# Tuning a helical minibinder against human ETHE1

The starting design is a 66-residue minibinder that lays two helices across the human mitochondrial persulfide dioxygenase ETHE1.

Target sequence: VARRQLSQRGGSGAPILLRQMFEPVSCTFTYLLGDRESREAVLIDPVLETAPRDAQLIKELGLRLLYAVNTHCHADHITGSGLLRSLLPGCQSVISRLSGAQADLHIEDGDSIRFGRFALETRASPGHTPGCVTFVLNDHSMAFTGDALLIRGCGRTDFQQGCAKTLYHSVHEKIFTLPGDCLIYPAHDYHGFTVSTVEEERTLNPRLTLSCEEFVKIMGNLNLPKPQQIDFAVPANMRCGVQTPTA

Starting binder: GGKDTKEEIEYELKLVKYFADRTIEWMEEGGFSEEDIDSILALLEQIKKLVPQVQEYIDEIRRARQ

Folding the sequences together gives this model.
């Protein structure tokens, strides 16, 4: 009998709450993670334009948002982190110290962001920006890779002090070393995909399965246009978006 | 000095204008509670302490609220 013990797993002992939410103009994913037992939650990569949607969902689900966290200083949208501090009092903004951006809390490689029974391990994954991090759930079942690794792609490396060689090593050393069935949740997708796995990207990613030398060559030849919003978004994101002055 | 401060104020006003326009759009779509609007106005009142010209956008939101 393959009874996985409904009595052992029934009731309030449910797995992590996860909601993947999409902002269609920037093609950004925002992730709500919650502990159904403690009602504590974190929100990864909120977008200003959808912060009211996120706040309403958090209230509807009866969650207490502890942290609004950014994987990096974004160039394509203004973060919702600052506004969320006002819409959900008690929420603290979080970003890597290496980003140089203001926040209530700064994190570094190896730090943990805790909520209820769960924790996100912070892995520095520079290359798109120097301050990029990847968050890994403490059981290694999920990785939130920001713009370091995308589904069948990766973040650009030609702005915000990016470096293709650094990005290659970050992905291979910090992400591809996770279990093959670890889910990959990117910050962006432009083709309608929502999730991948470490094994899929380690074997099928058209850029990151190449040698480092070939990867650097391809990244140097993409010739992508300057991000249209970078001059407006980055200065705002250096101050956590629209917010009250920090104490 | 003064040139840097003027440029900082001009950027702040551009950012606040962008935010105010989005807020009015959210209100028109019906996605905001009265409590959310109050929170946004309180946020703008704090920014106004540093950039008094923000008052213009506070007034726009209040007009749209009615």
């Amino acid at each position: 009998v393959a009874r996985r013990q409904l009595s052992q797993r029934g009731g309030s002992g449910a797995p992590i709450l996860l909601r993947q939410m999409f902002e269609p103009v920037s093609c950004t994913f925002t992730y709500l993670l919650g502990d159904r037992e403690s009602r504590e939650a974190v929100l990864i990569d909120p977008v200003l334009e959808t912060a009211p949607r996120d706040a309403q969902l958090i209230k509807e689900l009866g969650l207490r948002l502890l942290y609004a966290v950014n994987t990096h200083c974004h160039a394509d949208h203004i973060t919702g982190s600052g506004l969320l501090r006002s819409l959900l009092p008690g929420c603290q903004s979080v970003i890597s110290r290496l980003s140089g951006a203001q926040a209530d809390l700064h994190i570094e490689d190896g730090d943990s962001i805790r909520f209820g029974r769960f924790a996100l391990e912070t892995r520095a994954s520079p290359g798109h920006t120097p301050g990029c991090v990847t968050f890994v759930l403490n059981d290694h079942s999920m990785a939130f890779t920001g713009d370091a690794l995308l589904i069948r792609g990766c973040g650009r490396t030609d702005f915000q002090q990016g470096c293709a060689k650094t990005l290659y090593h970050s992905v291979h050393e910090k992400i591809f070393t996770l279990p093959g069935d670890c889910l990959i949740y990117p910050a962006h997708d432009y083709h309608g995909f929502t999730v991948s796995t470490v094994e899929e990207e380690r074997t099928l990613n058209p850029r990151l399965t190449l040698s480092c030398e070939e990867f650097v060559k391809i990244m140097g030849n993409l010739n992508l246009p300057k991000p249209q919003q970078i001059d407006f978004a980055v200065p705002a994101n250096m101050r956590c978006g629209v917010q009250t002055p920090t104490a | 000095g003064g040139k840097d401060t003027k440029e900082e104020i001009e950027y702040e006003l551009k950012l606040v204008k962008y935010f105010a326009d989005r807020t009015i759009e959210w209100m028109e779509e019906g996605g905001f509670s009265e409590e959310d609007i109050d929170s946004i106005l309180a946020l703008l009142e704090q920014i106004k302490k540093l950039v008094p010209q923000v008052q213009e956008y506070i007034d726009e939101i209040r007009r749209a609220r009615q």

On the binder's first helix, Y11, K14, L15 and Y18 gather around target F232, while E12 forms a salt bridge with target R239. Farther along, binder F19 and W26 cover a patch that includes target L48, E49, P52 and L83. The second helix runs back from target K59 and L87 to target Q243, T244 and P245.

All structures here are computed rather than measured, as is every verdict on whether binding rises, falls or holds. Each mutant is built on and compared with the working design, the best sequence up to that point.

## F19L

Binder F19, on the first helix, rests against target L48, L83 and V242. The F19L variant shows far poorer predicted binding and is set aside. It cannot be placed reliably on the target, so its contacts are unknown. In this background, the interface may depend on the ring's bulk.

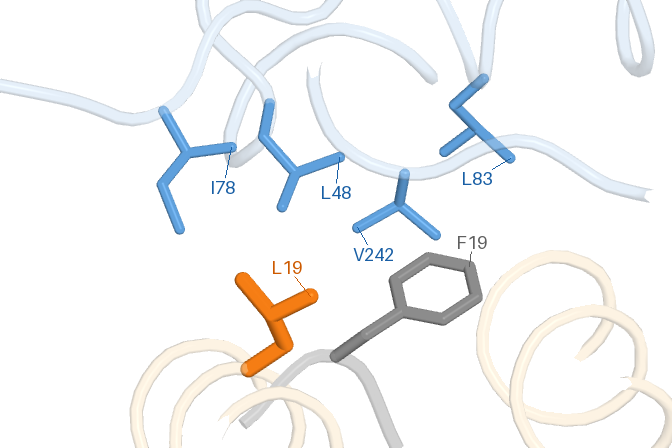
F19L beside target L48, I78, L83 and V242, with the old side chain gray, the new one orange and target residues blue. Each close-up shows one of several predicted models, with close polar atoms joined by dashes; the text goes by what most predictions agree on, which may be fewer bonds.

## Y11F, G31M and L43E

Binder Y11 hydrogen-bonds to the backbone of target F232 and A236. G31, in the binder's loop, has no lasting contact, and second-helix L43 meets target S86, Q243 and T244. With these swaps, the modelled binder appears to bind far less tightly, so the starting design stays.

No dependable arrangement emerges. Putting a charge where leucine lay against the target could be costly, but the swaps cannot be separated here.

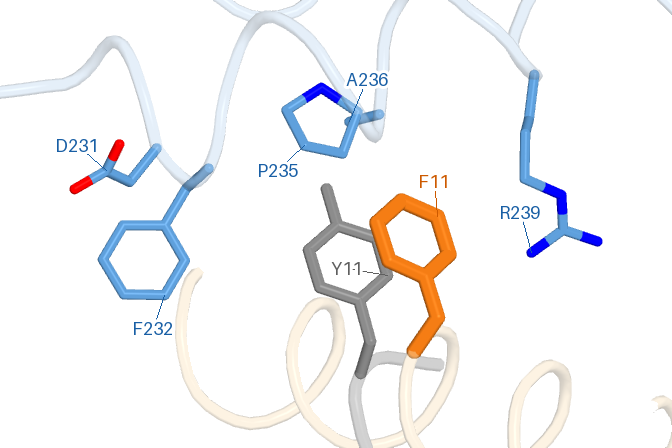
Y11F with target D231, F232, P235, A236 and R239.

## F19L and F32L

This mutant trims binder F19, at its hydrophobic patch, and loop residue F32, which leans on target P52. Once both swaps are made, the binder is predicted to bind far more loosely, and neither is kept. Its placement is again uncertain, and F19L alone could account for the loss.

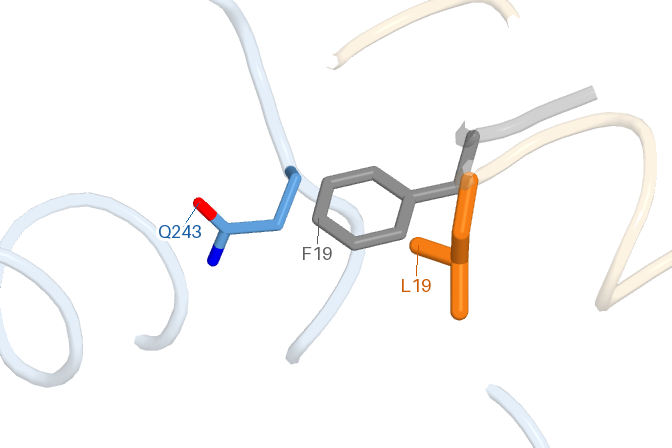
F19L near target Q243, with the old binder laid onto the new pose.

## Y11F and D36M

Besides its hydrogen bonds, binder Y11 touches target F232, P235, A236 and R239. On the second helix, D36 forms a salt bridge with target K59 and contacts L87. Against the target, this variant is predicted to perform better than the working design, and it takes over that role.

F11 gives up the hydrogen bonds but stays against target F232, P235 and A236. M36 trades the salt bridge for contact with target P52, A55 and Q56, and binder R22 now reaches target E49. Nonpolar contact may repay the lost polar bonds, though either swap could be responsible.

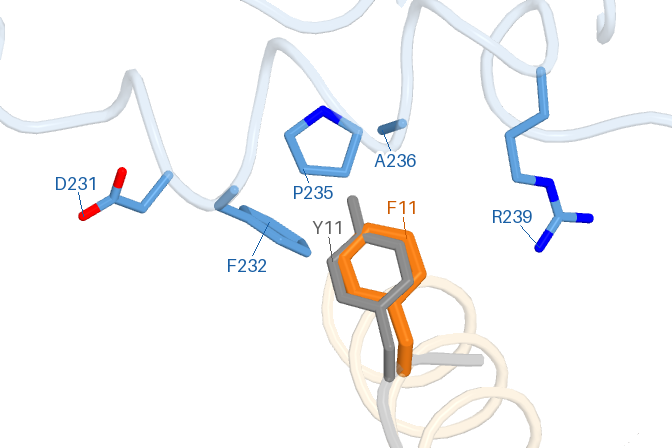
Y11F among target D231, F232, P235, A236 and R239.

## F19L and S39A

Binder F19 still covers target L48, L83 and V242, while second-helix S39 only grazes target S86 and L87. Following F19L and S39A, the complex shows slightly improved predicted binding, and both swaps carry forward.

L19 keeps the ring's partners, and A39 settles against target L87. Alanine favors helices and suits a leucine neighbor, which may help. F19L was very costly in the starting design, so its effect seems to depend on S39A, the earlier swaps, or both.

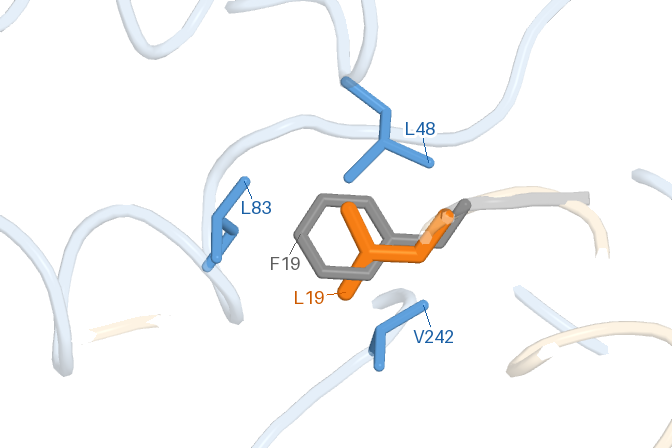
F19L with target L48, L83 and V242.

## G31M

Binder G31 sits in the loop between the helices, with no regular partner on the target. The G31M variant shows slightly better predicted binding and becomes the working design. M31 merely brushes target P52, so contacts do little to explain the gain.

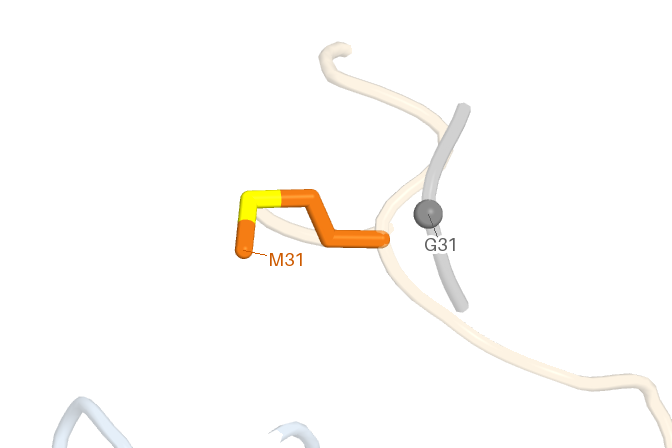
G31M, with no target residue close enough to be drawn.

## F32L, S33T and Q46E

In the working design, neither F32 nor its loop neighbor S33 holds a consistent contact, while second-helix Q46 lies against target T244. With these swaps, the modelled binder appears to bind more tightly, and all three are kept.

L32 meets target P52, T33 skims target Q56, and E46 stays on target T244. Elsewhere, binder L19 loses target L83, M36 loses target P52, and L43 loses target S86. A better-seated loop may outweigh those losses, but no single swap can be credited.

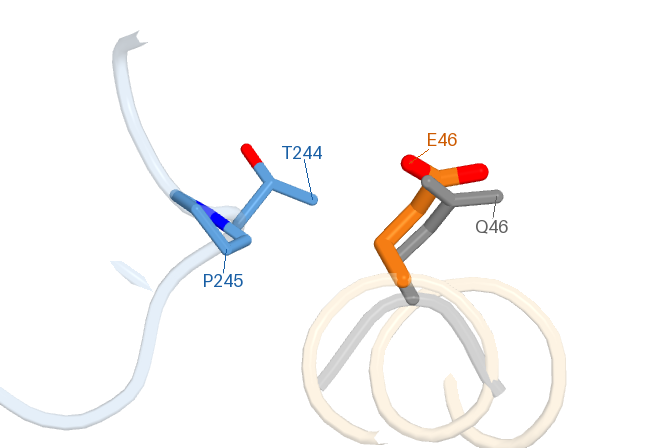
Q46E beside target T244 and P245.

## L50W

Binder L50, on the second helix, rests on target P245. Once L50W is in place, the binder is expected to bind about as before, so L50 stays. Tryptophan makes only glancing contact with the proline, suggesting that extra bulk finds little to hold here.

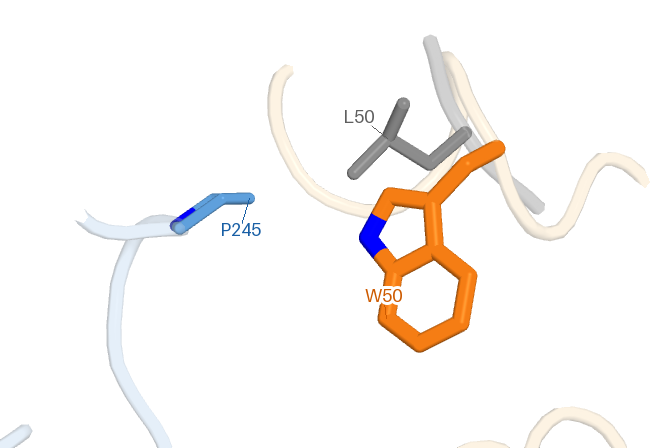
L50W next to target P245.

## K14V, L15V and I40V

Binder K14 and L15 both touch target F232, and L15 also reaches target A236 and V242. Second-helix I40 grazes target L83 and L87. The triple-valine variant performs on par with the working design in the predictions and is not kept.

V14 and V15 both retain target F232, and V15 keeps target V242 but loses A236. V40 only brushes target L83. A salt bridge between binder E35 and target K59 also disappears. The smaller side chains apparently preserve enough of the hydrophobic contact.

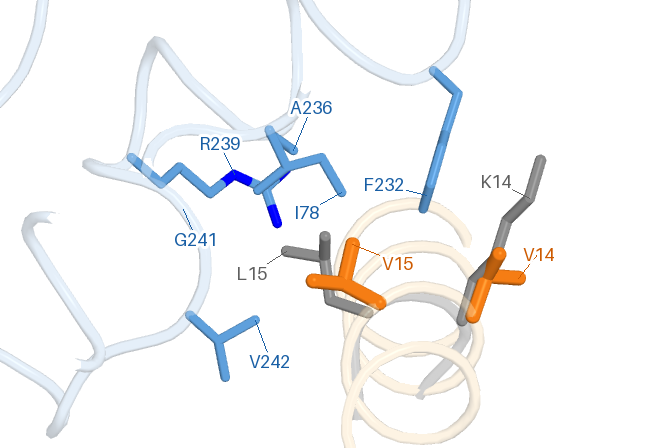
L15V and K14V with target I78, F232, A236, R239, G241 and V242.

## L43N and I47W

On the binder's second helix, L43 lies against target Q243 and T244, and I47 lightly touches target V242, Q243 and P245. Following these swaps, the complex shows slightly impaired computed binding, and the working design stands.

N43 hydrogen-bonds to target T244 and the V242 backbone, while W47 covers target V242, T244 and P245. Binder E12 and L19 gain contacts, but L15 loses target V242 and E46 loses target T244. The new interactions may come at the expense of existing ones.

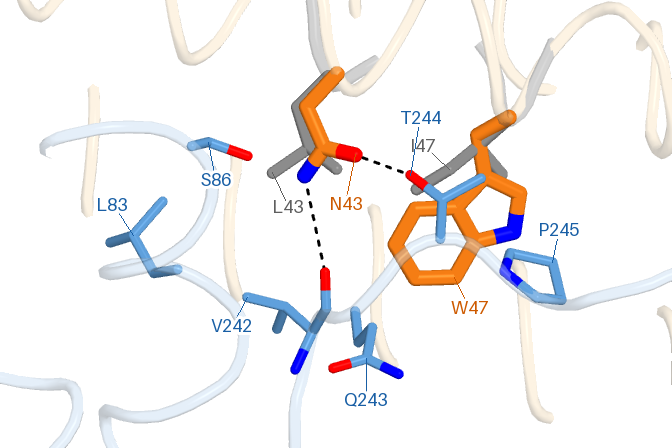
L43N and I47W with target L83, S86, V242, Q243, T244 and P245.

## M36D

Binder M36 now contacts target A55, Q56 and L87, and this swap restores the original aspartate. The M36D variant shows essentially unchanged predicted binding, so M36 remains.

D36 touches target L87 and pairs with target K59, while binder E35 loses its bridge to that lysine. Binder L19, M31 and I40 pick up contacts too. The two arrangements seem comparable, hinting that Y11F mattered more in the earlier pair, although the background has since changed.

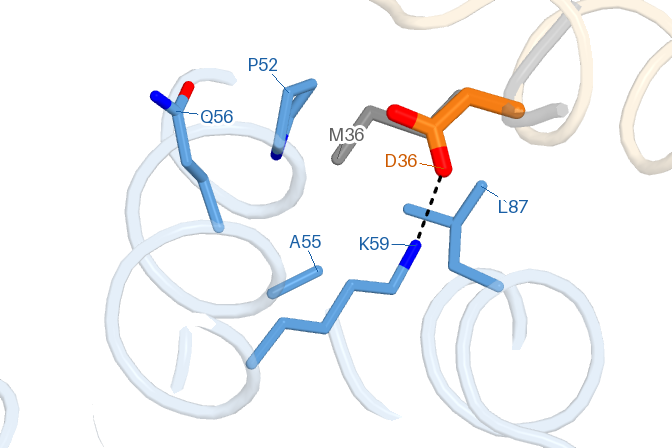
M36D with target P52, A55, Q56, K59 and L87.

## W26L and L43N

Binder W26, on the first helix, spans target E49, P52 and L83 and hydrogen-bonds to the E49 backbone. Binder L43 sits against target Q243 and T244. With W26L and L43N, the modelled binder appears to bind far less tightly, and the mutant is dropped.

L26 hardly reaches target E49 and P52, while N43 hydrogen-bonds to target T244. Leucine has neither tryptophan's broad face nor its ring NH. Since the earlier mutant containing L43N slipped only slightly, losing W26 is the likelier cause.

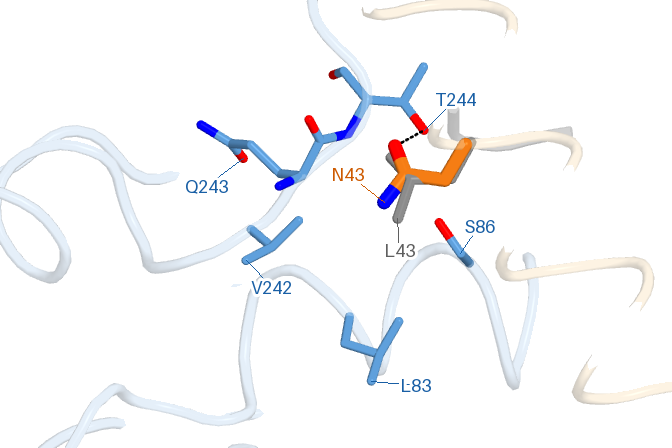
L43N with target L83, S86, V242, Q243 and T244.

## E35W

Binder E35, on the second helix, forms a salt bridge with target K59. Once E35W is introduced, the binder is predicted to bind much as before, and E35 stays. W35 lies against target K59 and L87, so nonpolar contact may roughly replace the lost charge pair.

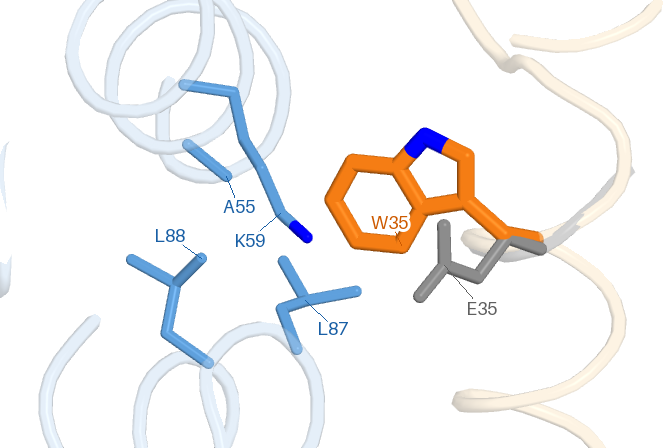
E35W beside target A55, K59, L87 and L88.

## Y18S, L19M and I47F

Binder Y18 nestles among target L48, E49, I78 and F232 and hydrogen-bonds to E49. Binder L19 touches target V242, and I47 skims target V242, Q243 and P245. Against the target, this variant is computed to perform far worse than the working design and is discarded.

S18 makes no lasting contact. M19 adds target L83, F47 lies along target V242 through P245, and binder R22 gains a salt bridge with target E49. Those gains probably cannot repay the loss of tyrosine's ring and hydrogen bond, though Y18S is not tested alone.

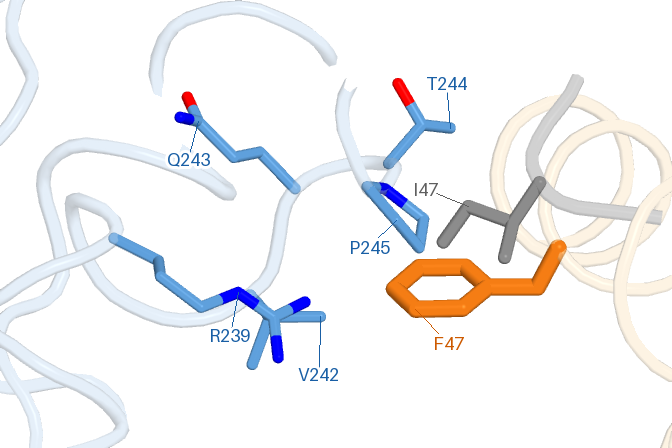
I47F with target R239, V242, Q243, T244 and P245.

## E8Y

Binder E8, early in the first helix, only just reaches target R239. Following E8Y, the complex shows about the same predicted binding, so E8 is retained. Y8 rests more fully against the arginine, but this peripheral contact seems to add little.

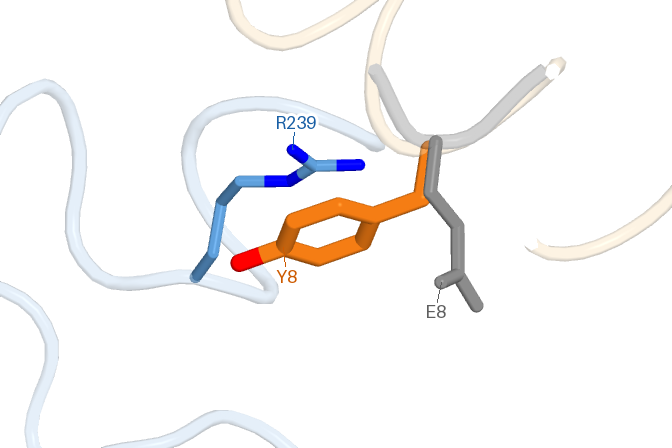
E8Y next to target R239.

## W26A, M36D and L43N

Binder W26 covers target E49, P52 and L83. M36 meets target A55, Q56 and L87, and L43 touches target Q243 and T244. The triple variant shows far poorer predicted binding and is set aside.

A26 keeps only target P52. D36 bridges to target K59 in place of binder E35, and N43 hydrogen-bonds to the target V242 backbone. M36D alone was roughly neutral, so suspicion falls mainly on the missing tryptophan.

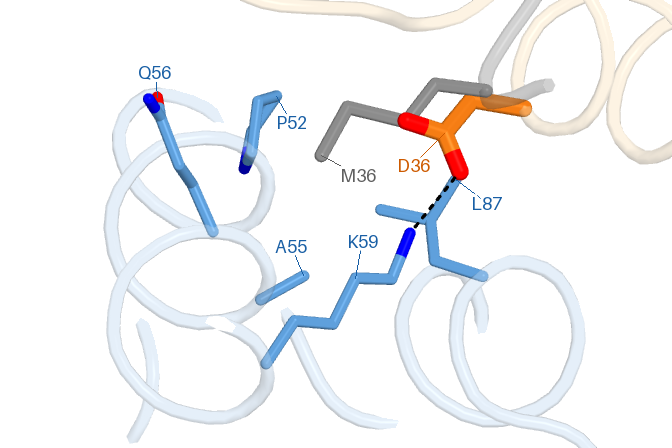
M36D among target P52, A55, Q56, K59 and L87.

## W26A and L43N

Here binder M36 stays while W26, on the target's E49 patch, and L43, beside target Q243 and T244, are swapped. With W26A and L43N, the modelled binder appears to bind far less tightly, leaving the working design in place.

A26 has no persistent contact, although N43 touches target S86 and hydrogen-bonds to T244. The large loss therefore does not require M36D. It again points to W26, with the caveat that every swap there comes with L43N.

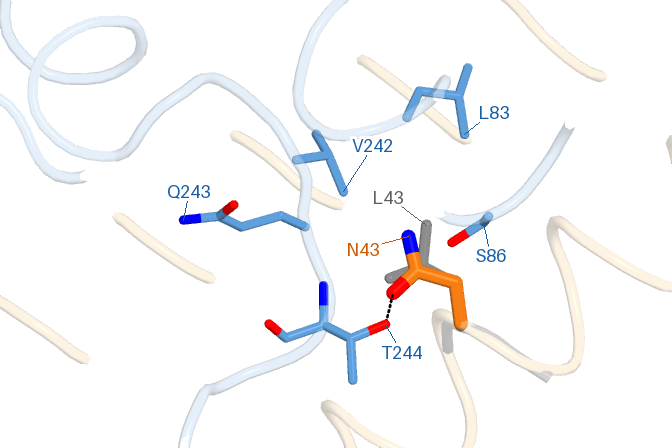
L43N beside target L83, S86, V242, Q243 and T244.

## The resulting design

The best design overall carries Y11F, F19L, G31M, F32L, S33T, D36M, S39A and Q46E. It is predicted to bind far better than the start, with a confidently modelled interface.

Final binder: GGKDTKEEIEFELKLVKYLADRTIEWMEEGMLTEEMIDAILALLEEIKKLVPQVQEYIDEIRRARQ

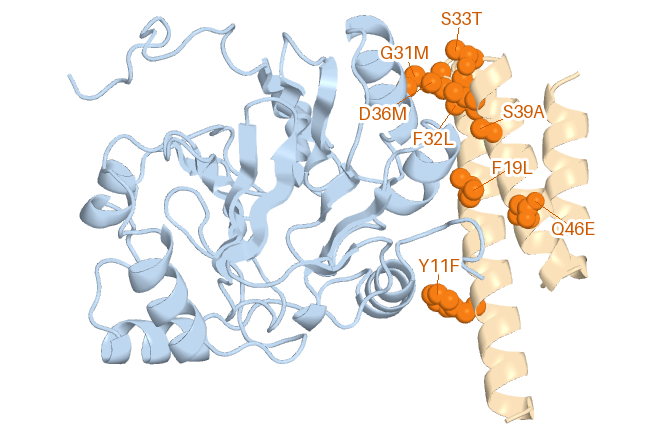
The whole final complex, with the target pale blue, the binder pale orange and side chains that differ from the start as orange spheres.

## What ETHE1 wants from a binder

Above all, the predictions favor two aromatic side chains that can also hydrogen-bond: binder Y18, between target L48, E49, I78 and F232, and binder W26, across target E49, P52 and L83. Every mutant that shrinks either fares far worse, though each includes other swaps.

Around them, the favored surface is mostly hydrophobic. Binder F11 and L15 cover target F232 and A236, L32 meets target P52, A39 meets target L87, and L43 lies along target Q243 and T244. Binder position 19 suits a nonpolar residue against target V242, with leucine tolerated only in the later background. At the edges, binder E12 and E35 pair with target R239 and K59, although positions 35 and 36 each accept an acidic or a hydrophobic side chain.

The predictions argue against trimming binder Y18 or W26 and, less firmly, against a polar or charged residue at position 43. They show no clear reward for large aromatics at binder positions 8, 35 or 50, where more bulk leaves expected binding about the same.